A glutamate in a target loop stood out at this site, with its backbone and side chain both engaged by the starting nanobody (VHH). The target was the UPF0301 protein Ctha_0187 from Chlorobiales, possibly represented by a single domain. All structures and binding effects described here were computed, not observed.

Target sequence: MLDDYASPKRGILLIAGAQLIDPNFKRSVVLLCEHNEEGTFGLILNKPLDINISEAIEDIEDWDIALHAGGPVQPNTVHVLHRLGDEIEDAIEVVDGVYWGGNYETIRSMINTRHASPDDFRFFLGYSGWGPGQLQQEIDQDSWYQAKATANVVFNPVYDRMWARALRAKGGDYAIIANTPEDPRMN

Starting nanobody: QVQLQESGGGLVQAGGSLRLSCAASGTSSSKNLMGWYRQAPGKEREFVATILSEGITSYADSVKGRFTISRDNAKNTVYLQMNSLKPEDTAVYYCAVFILSLEQREYWGQGTQVTVSS

Predicted starting complex, target first:
């Protein structure tokens, strides 16, 4: 583990190891929104669904931004990341400039009255969950690499490059891993 | 008010097939997720499969390749085709409709028993 000294916590990115073949998490980048003794809650940042949020979410009428699969747990739940912690009460700051959740009526109003830009928001269906000790065990087995999240990474709209870019940003052997073909049987 | 009616459960031998259906009434929203969940005796209710109104599906790992979810939006009905059934698939299967919203709303059916004998 090239960064063995980092413990998982809120604000860490999990970057799927190239050997992780689970279809839910293959080539994924997961933002940890909460980590405590009961477990870990994360959102996959780079698995857009082929549907816009205005097509999927009852409260939203005009925004053409993609809904993402946040993970396989409770695929019936909607989760929000945004930049607007000063304006949306009850949101949890995940890292500097990145907020999770907040007052639903304020979010809906900001979206529908044009007080906010679509670029300030991301929406997710379902989440990624780990029980106590489970994430650390997967990290110890090289299923995940860790990096510190930034707002620029979280809100970067180029989702299909996110996994490789996160690895290249770590440098060294991670940049080599970033060149691994998605299907190892293909040349 | 949304009401859900499941049908198609029953007793079947291992390796067999069943098709569940669930008709929903009382909803006008096309922005919903329909799905199937199941609960075996002594276990918590678990996710089986979901389908968005636009046809995007999700499956639990334990049923991938054996179960197929589909929906007919004109009839407001969701189906679960269950093939290659195993005794561990024995459970009460519940239909659900989720109105996707920041203030989530969910509706559940009464359940239909599926029993797979060895």
């Amino acid at each position: 583990m090239l960064d063995d000294y980092a413990s998982p916590k809120r604000g860490i990115l999990l970057i799927a190891g190239a050997q992780l073949i689970d279809p839910n998490f293959k080539r994924s980048v997961v933002l940890l929104c909460e980590h405590n003794e009961e477990g870990t809650f994360g959102l996959i940042l780079n698995k857009p669904l082929d549907i816009n949020i205005s097509e999927a979410i009852e409260d939203i009428e005009d925004w053409d931004i993609a809904l993402h699969a946040g993970g396989p747990v409770q695929p019936n739940t909607v989760h929000v990341l945004h930049r607007l912690g000063d304006e949306i009460e009850d949101a949890i700051e995940v890292v500097d400039g990145v907020y999770w959740g907040g007052n639903y009526e304020t979010i809906r109003s900001m979206i529908n009255t044009r007080h906010a830009s679509p670029d300030d928001f991301r929406f997710f269906l379902g989440y990624s969950g780990w029980g106590p000790g489970q994430l650390q065990q997967e990290i110890d087995q090289d299923s995940w690499y860790q990096a510190k999240a930034t707002a620029n990474v979280v809100f970067n709209p180029v989702y299909d490059r996110m996994w490789a870019r996160a690895l290249r940003a770590k440098g060294g052997d991670y940049a080599i891993i970033a060149n691994t073909p998605e299907d190892p049987r293909m040349n | 008010q949304v009401q859900l009616q499941e049908s198609g459960g029953g007793l079947v031998q291992a390796g067999g097939s069943l098709r569940l259906s669930c008709a929903a009434s009382g909803t006008s929203s096309s922005k919903n997720l329909m799905g199937w969940y199941r609960q075996a005796p002594g276990k918590e209710r678990e996710f089986v499969a979901t389908i968005l109104s636009e046809g995007i599906t999700s499956y639990a790992d334990s049923v991938k390749g054996r179960f197929t979810i589909s929906r007919d939006n004109a009839k407001n009905t969701v189906y679960l085709q269950m093939n290659s059934l195993k005794p561990e698939d024995t459970a009460v299967y519940y239909c659900a409709v989720f109105i996707l919203s920041l203030e989530q709303r969910e509706y559940w059916g009464q359940g239909t028993q599926v029993t797979v004998s060895s």

Numbering ran sequentially along each chain, without an antibody scheme. The glutamate, target Glu58, met binder Lys31 of CDR1 and Ile99, Leu100 and Arg105 of CDR3. Each variant was made from, and compared with, the current lead, initially the starting design. All mutations were in the binder.

## Variant 1: Leu100Tyr

Leu100Tyr was predicted to reduce affinity sharply and was discarded. In CDR3, leucine had packed against target strand residues Val78 and Leu125 while its backbone hydrogen-bonded to that of target Glu58. The variant could not be placed reliably on the target, so a poor fit for the larger ring remained only a plausible explanation.

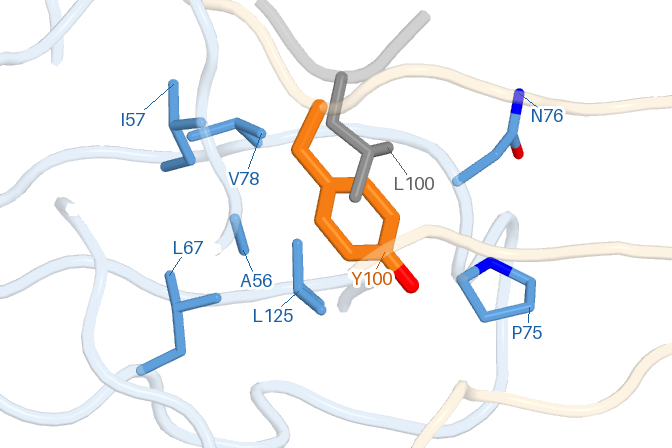
Leu100Tyr near target Asn76, Val78 and Leu125, with the old side chain gray, the new one orange and target residues blue. Throughout, dashed lines are the polar contacts of just the one model drawn; the text counts only contacts that most of the models share.

## Variant 2: Ser29Arg

With Ser29Arg in place, the modelled binder fell far short of the current lead, which was kept. This CDR1 serine had only grazed target Glu58. Arginine might have complemented that acid, but no dependable binding arrangement emerged, and the contacts left the loss unexplained.

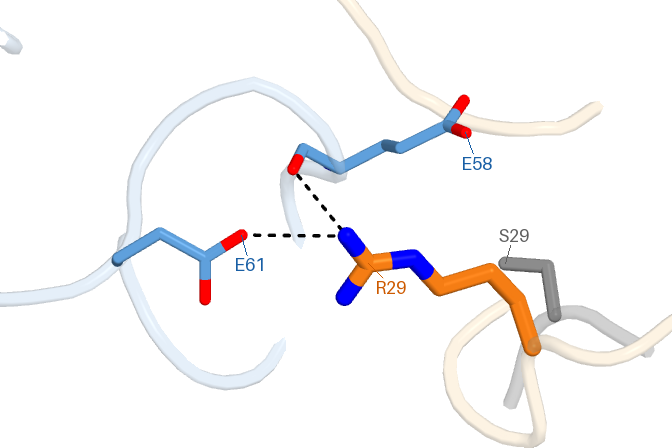
Ser29Arg with target Glu58 and Glu61.

## Variant 3: Leu33Met

Calculations on Leu33Met suggested better binding, and it became the current lead. Leucine in CDR1 had rested against target Asn76, whereas methionine reached both Asn76 and Pro75. The flexible, unbranched side chain probably followed this target loop more closely, outweighing a lost contact between binder Lys31 and target Ile57.

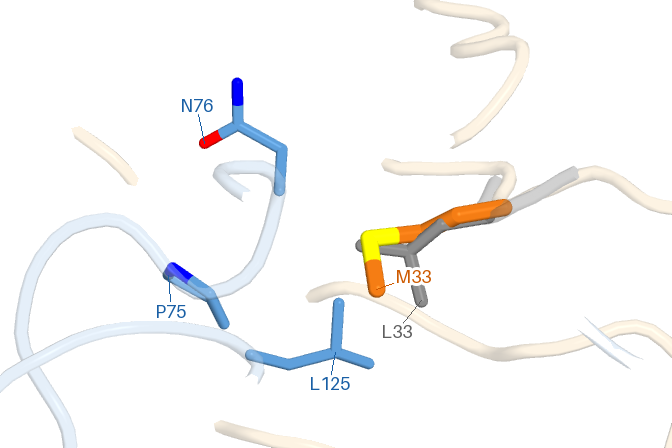
Leu33Met with target Pro75, Asn76 and Leu125.

## Variant 4: Glu54Gln

Glu54Gln gave a predicted gain in affinity and was carried forward alongside Met33. Both CDR2 side chains lay against target Ile51, but glutamine added a hydrogen bond to the backbone of target Glu55. Its amide could donate a bond where a carboxylate could not, and removing a negative charge beside an acidic stretch of the target may also have helped.

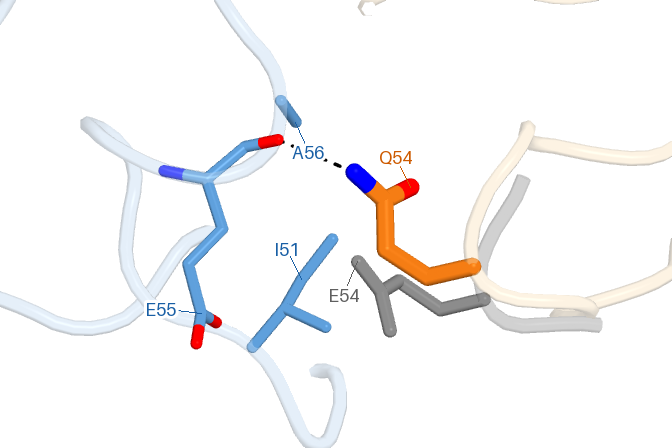
Glu54Gln with target Ile51, Glu55 and Ala56.

## Variant 5: Ser101Asn and Gln104Glu

Computationally, the binder carrying Ser101Asn and Gln104Glu bound less well than the current lead, and neither CDR3 mutation was retained. Ser101 had hydrogen-bonded to target Asp59, while asparagine instead leaned on target Tyr104. Binder Gln104 had brushed target Asn76 and Thr77, and glutamate settled against Thr77. The lost bond, the added bulk or the new charge could each have contributed.

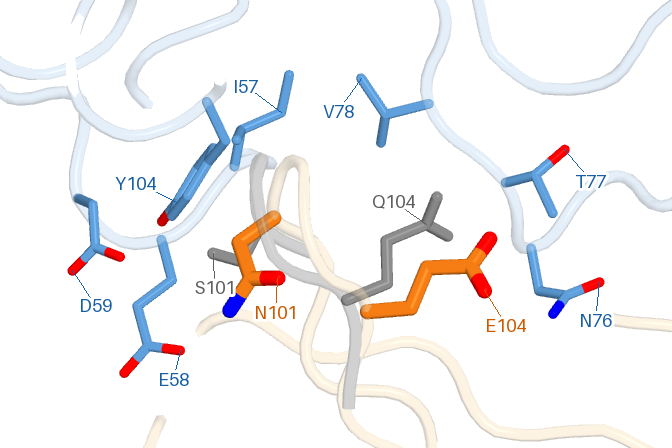
Ser101Asn and Gln104Glu with target Asp59, Asn76, Thr77 and Tyr104.

## Variant 6: Ser58Gly and Ser101Arg

The predicted change in binding for Ser58Gly with Ser101Arg was a large decrease, and both were dropped. In CDR2, glycine gave up the serine's faint contact with target Pro75. Arg101 replaced the hydrogen bond to target Asp59 with packing against Glu58 and Asp59 and a salt bridge to Glu58, but also approached the positively charged target Arg108. Repulsion, crowding or a looser CDR2 may have outweighed the salt bridge.

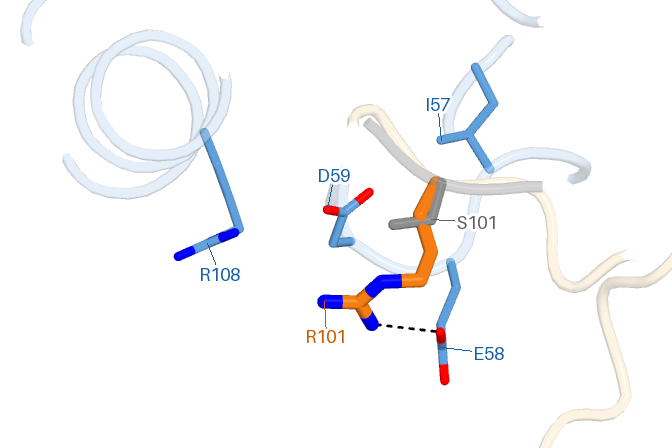
Ser101Arg with target Glu58, Asp59 and Arg108.

## Variant 7: Leu52Ala

Leu52Ala was predicted to weaken binding greatly and was not kept. The CDR2 leucine had packed against target Leu125, with which alanine held no stable contact, and binder Leu100 also lost target Val78. New contacts from binder Lys31, Gln54 and Ser58 did not compensate. Leu52 therefore seemed to support a hydrophobic cluster shared with CDR3.

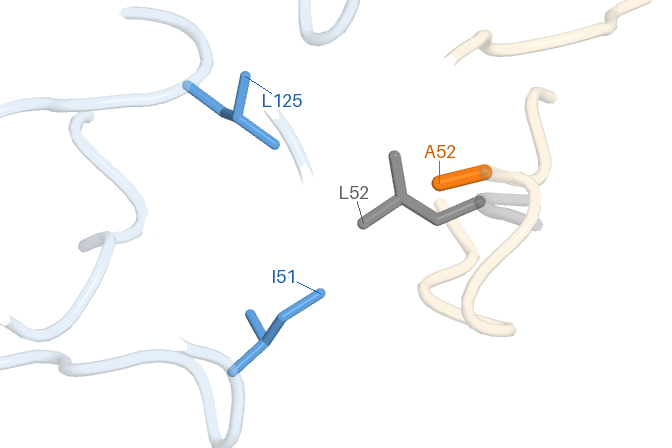
Leu52Ala with target Ile51 and Leu125.

## Variant 8: Ile99Leu and Arg105Gly

With Ile99Leu and Arg105Gly in CDR3, the binder appeared in the model to bind far more poorly, and the current lead stood. Ile99 had packed against target Glu58, and Arg105 had formed a salt bridge with it. No trustworthy complex was obtained for the variant. Removing the charged partner was a likely cause, although the reshaped side chain at position 99 could not be excluded.

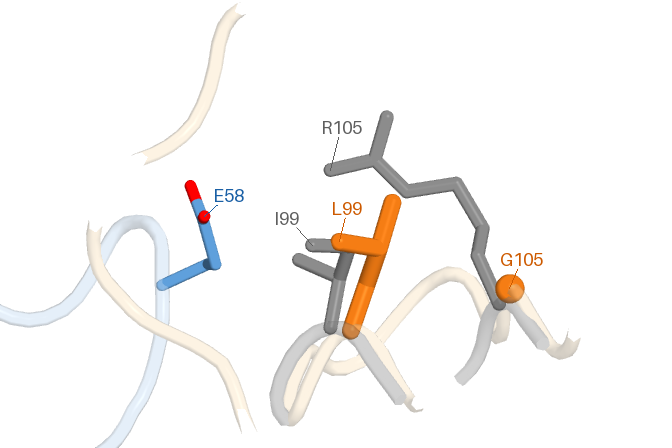
Ile99Leu and Arg105Gly with target Glu58.

## Variant 9: Glu103Lys

Modelling of Glu103Lys suggested essentially unchanged binding, so the current lead kept its glutamate. Both CDR3 side chains lay against Tyr104 on a target helix. Tolerance of a charge reversal implied that this contact relied more on the methylene groups common to both residues than on their charged ends.

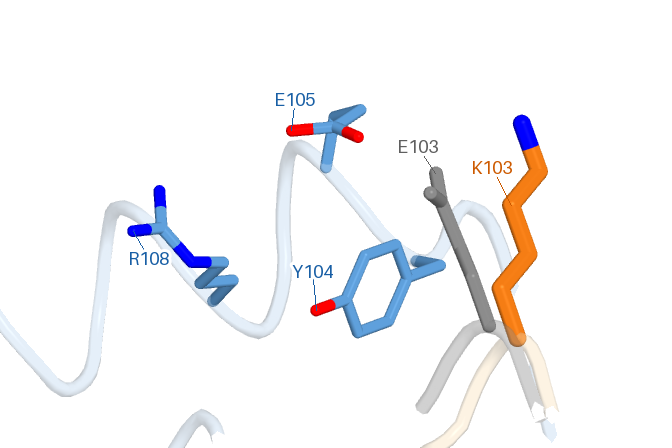
Glu103Lys with target Tyr104, Glu105 and Arg108.

## Variant 10: Gln54Asp

Gln54Asp brought a predicted loss of affinity, and glutamine was retained. Aspartate still touched target Ile51 but lacked the hydrogen bond to the target Glu55 backbone. New contacts of binder Lys31 with the target Ile57 backbone and binder Ile56 with target Asp50 did not make up the difference. Both acids had now trailed glutamine here, consistent with a preference for a neutral donor.

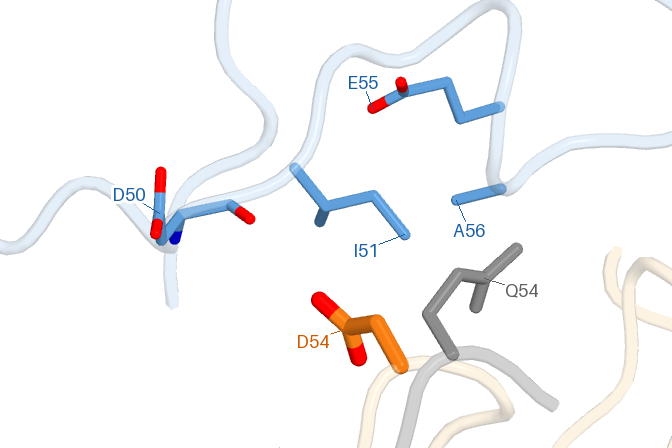
Gln54Asp with target Asp50, Ile51, Glu55 and Ala56.

## Variant 11: Ser29Asp and Leu52Pro

In the calculations, the binder carrying Ser29Asp and Leu52Pro compared very unfavorably with the current lead and was set aside. Neither new residue held a lasting contact, whereas serine had skimmed target Glu58 and leucine had met target Leu125. Binder Tyr37, Phe47 and Gln54 also lost interactions with target Asn76, Pro75 and Ile51, respectively. Proline may have distorted CDR2 besides removing the leucine, but its effect was not separated from that of the aspartate.

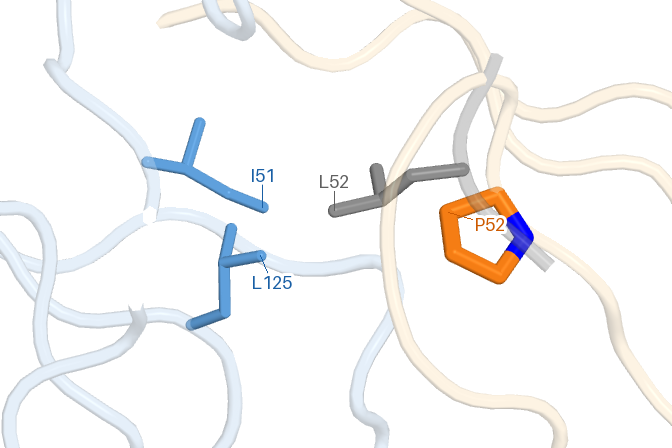
Leu52Pro with target Ile51 and Leu125.

## Variant 12: Glu103Tyr

For Glu103Tyr, computed binding decreased, leaving the current lead in place. Tyrosine packed against and hydrogen-bonded to target Glu105, but abandoned target Tyr104. Since glutamate and lysine had both maintained the Tyr104 contact, a flexible side chain lying along that ring seemed more useful than the new hydrogen bond.

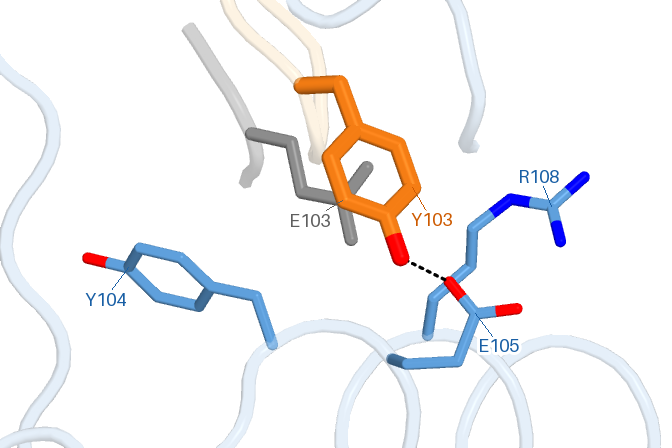
Glu103Tyr with target Tyr104, Glu105 and Arg108.

## Variant 13: Leu100Tyr and Glu103Pro

Leu100Tyr together with Glu103Pro was predicted to lower affinity substantially, and the pair was rejected. Tyr100 preserved the leucine's contacts with target Glu58, Asn76, Val78 and Leu125, adding packing against Ile57 and a hydrogen bond to the Asn76 backbone. Pro103 lost target Tyr104 and scarcely reached Arg108, while binder Leu102 gained a backbone hydrogen bond to target Arg108 but left Ile107. Proline may have reshaped CDR3, although Leu100Tyr alone had already fared very poorly.

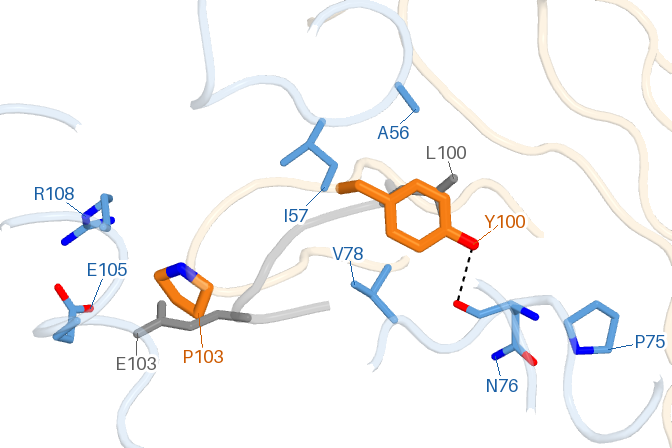
Leu100Tyr and Glu103Pro with target Ile57, Asn76, Val78 and Arg108.

## Variant 14: Leu52Gly

With Leu52Gly in place, modelled binding lagged far behind that of the current lead, and leucine was kept. Glycine had no side chain to cover target Leu125. Binder Asp61 no longer sat close to the like-charged target Asp22, but this offered no rescue. The agreement with Leu52Ala pointed to lost hydrophobic packing as the common cause.

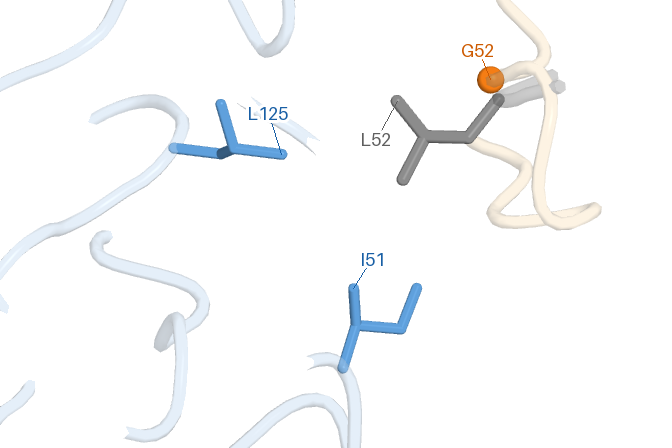
Leu52Gly with target Ile51 and Leu125.

## Variant 15: Lys31Leu

Evaluation of Lys31Leu predicted poorer binding, and it was not adopted. Leucine preserved CDR1 packing against target helix residues Glu55 and Ala56, but could not reproduce the lysine's hydrogen bond to the target Ser54 backbone. That bond, and perhaps a positive charge near the target's acids, seemed to matter more than the contacts that binder Thr50 and Ser58 gained with target Pro75.

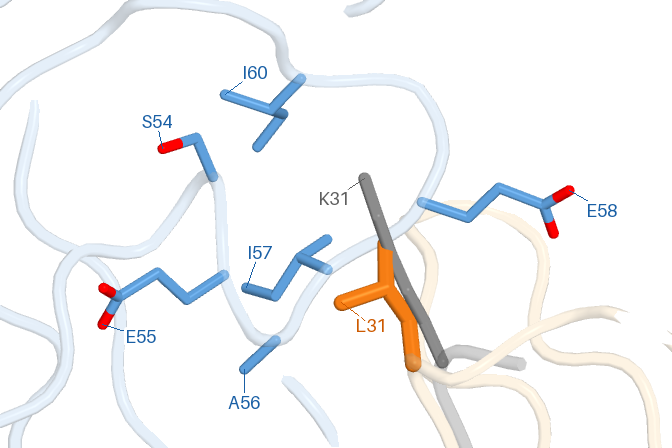
Lys31Leu with target Ser54, Glu55, Ala56 and Glu58.

## Variant 16: Phe98Ser

Phe98Ser led to a drop in predicted affinity and was discarded. The CDR3 phenylalanine had packed against target Asn76. Serine stayed in contact and added a hydrogen bond to it, but binder Leu100 lost target Val78. The ring may have braced CDR3 in a way that a small polar group could not.

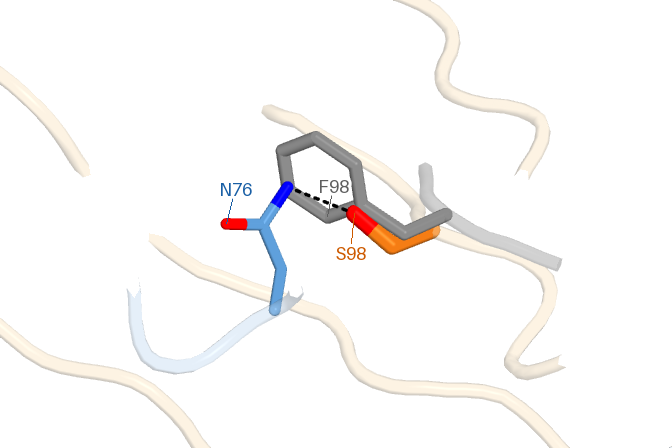
Phe98Ser with target Asn76.

## Variant 17: Phe98Trp and Ser101Ala

Computationally, the binder carrying Phe98Trp and Ser101Ala bound better than the current lead and replaced it. Tryptophan maintained aromatic packing against target Asn76. Alanine surrendered the hydrogen bond to target Asp59 and only lightly touched target Ile57, Glu58, Asp59 and Val78. Binder Gln104 gained a hydrogen bond to the target Asn76 backbone and binder Ser58 met target Pro75, while binder Leu100 lost Asn76. Neither mutation could be credited alone, but the serine's bond appeared dispensable in this combination.

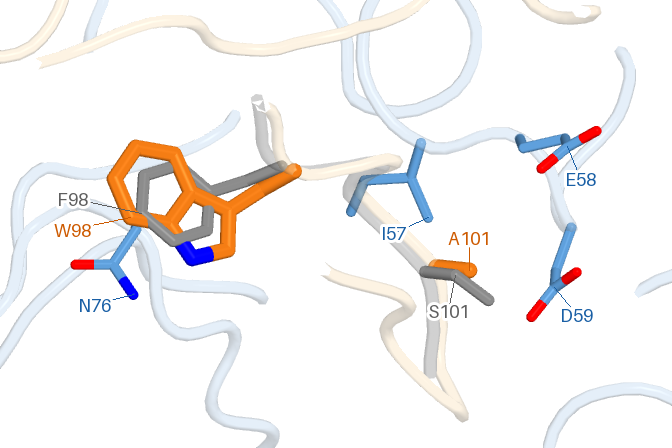
Phe98Trp and Ser101Ala with target Ile57, Glu58, Asp59 and Asn76.

## Final design and preferences of the target

The best design combined Leu33Met, Glu54Gln, Phe98Trp and Ser101Ala. It was predicted to bind far better than the starting nanobody, through a confidently modelled interface.

Final sequence: QVQLQESGGGLVQAGGSLRLSCAASGTSSSKNMMGWYRQAPGKEREFVATILSQGITSYADSVKGRFTISRDNAKNTVYLQMNSLKPEDTAVYYCAVWILALEQREYWGQGTQVTVSS

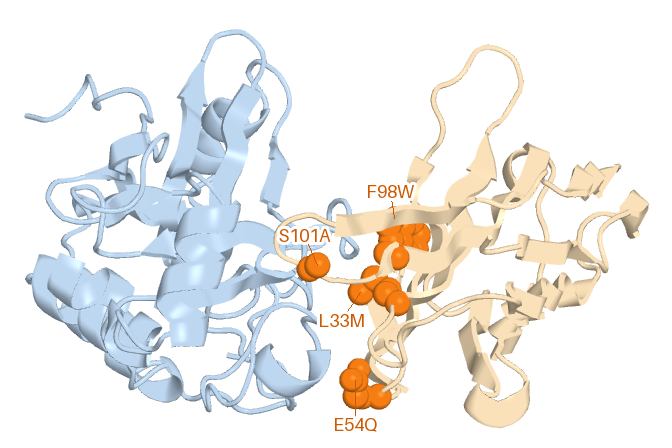
The final complex, with the target pale blue, the binder pale orange and side chains differing from the start as orange spheres.

The predictions favored an aliphatic core, with binder Leu52 and Leu100 covering target Leu125 and Leu100 also reaching Val78. Around target Pro75 and Asn76, they favored methionine at binder position 33 and an aromatic ring at 98, alongside framework Tyr37 and Phe47. Along the target segment from Ser54 to Glu58, they favored side chains able to donate hydrogen bonds to the backbone, namely binder Lys31 and Gln54. Binder Ile99 and Arg105 against target Glu58, and a small residue at binder position 101, also appeared preferable, although these were tested only in paired mutations. Binder position 103 accepted either charge on a flexible chain lying against target Tyr104.

In the binder, the predictions argued against shrinking Leu52 or the ring at 98, and against acids at 54, leucine at 31, arginine at 29 and tyrosine at 100 or 103. A new hydrogen bond did not by itself improve predicted binding where established packing was lost.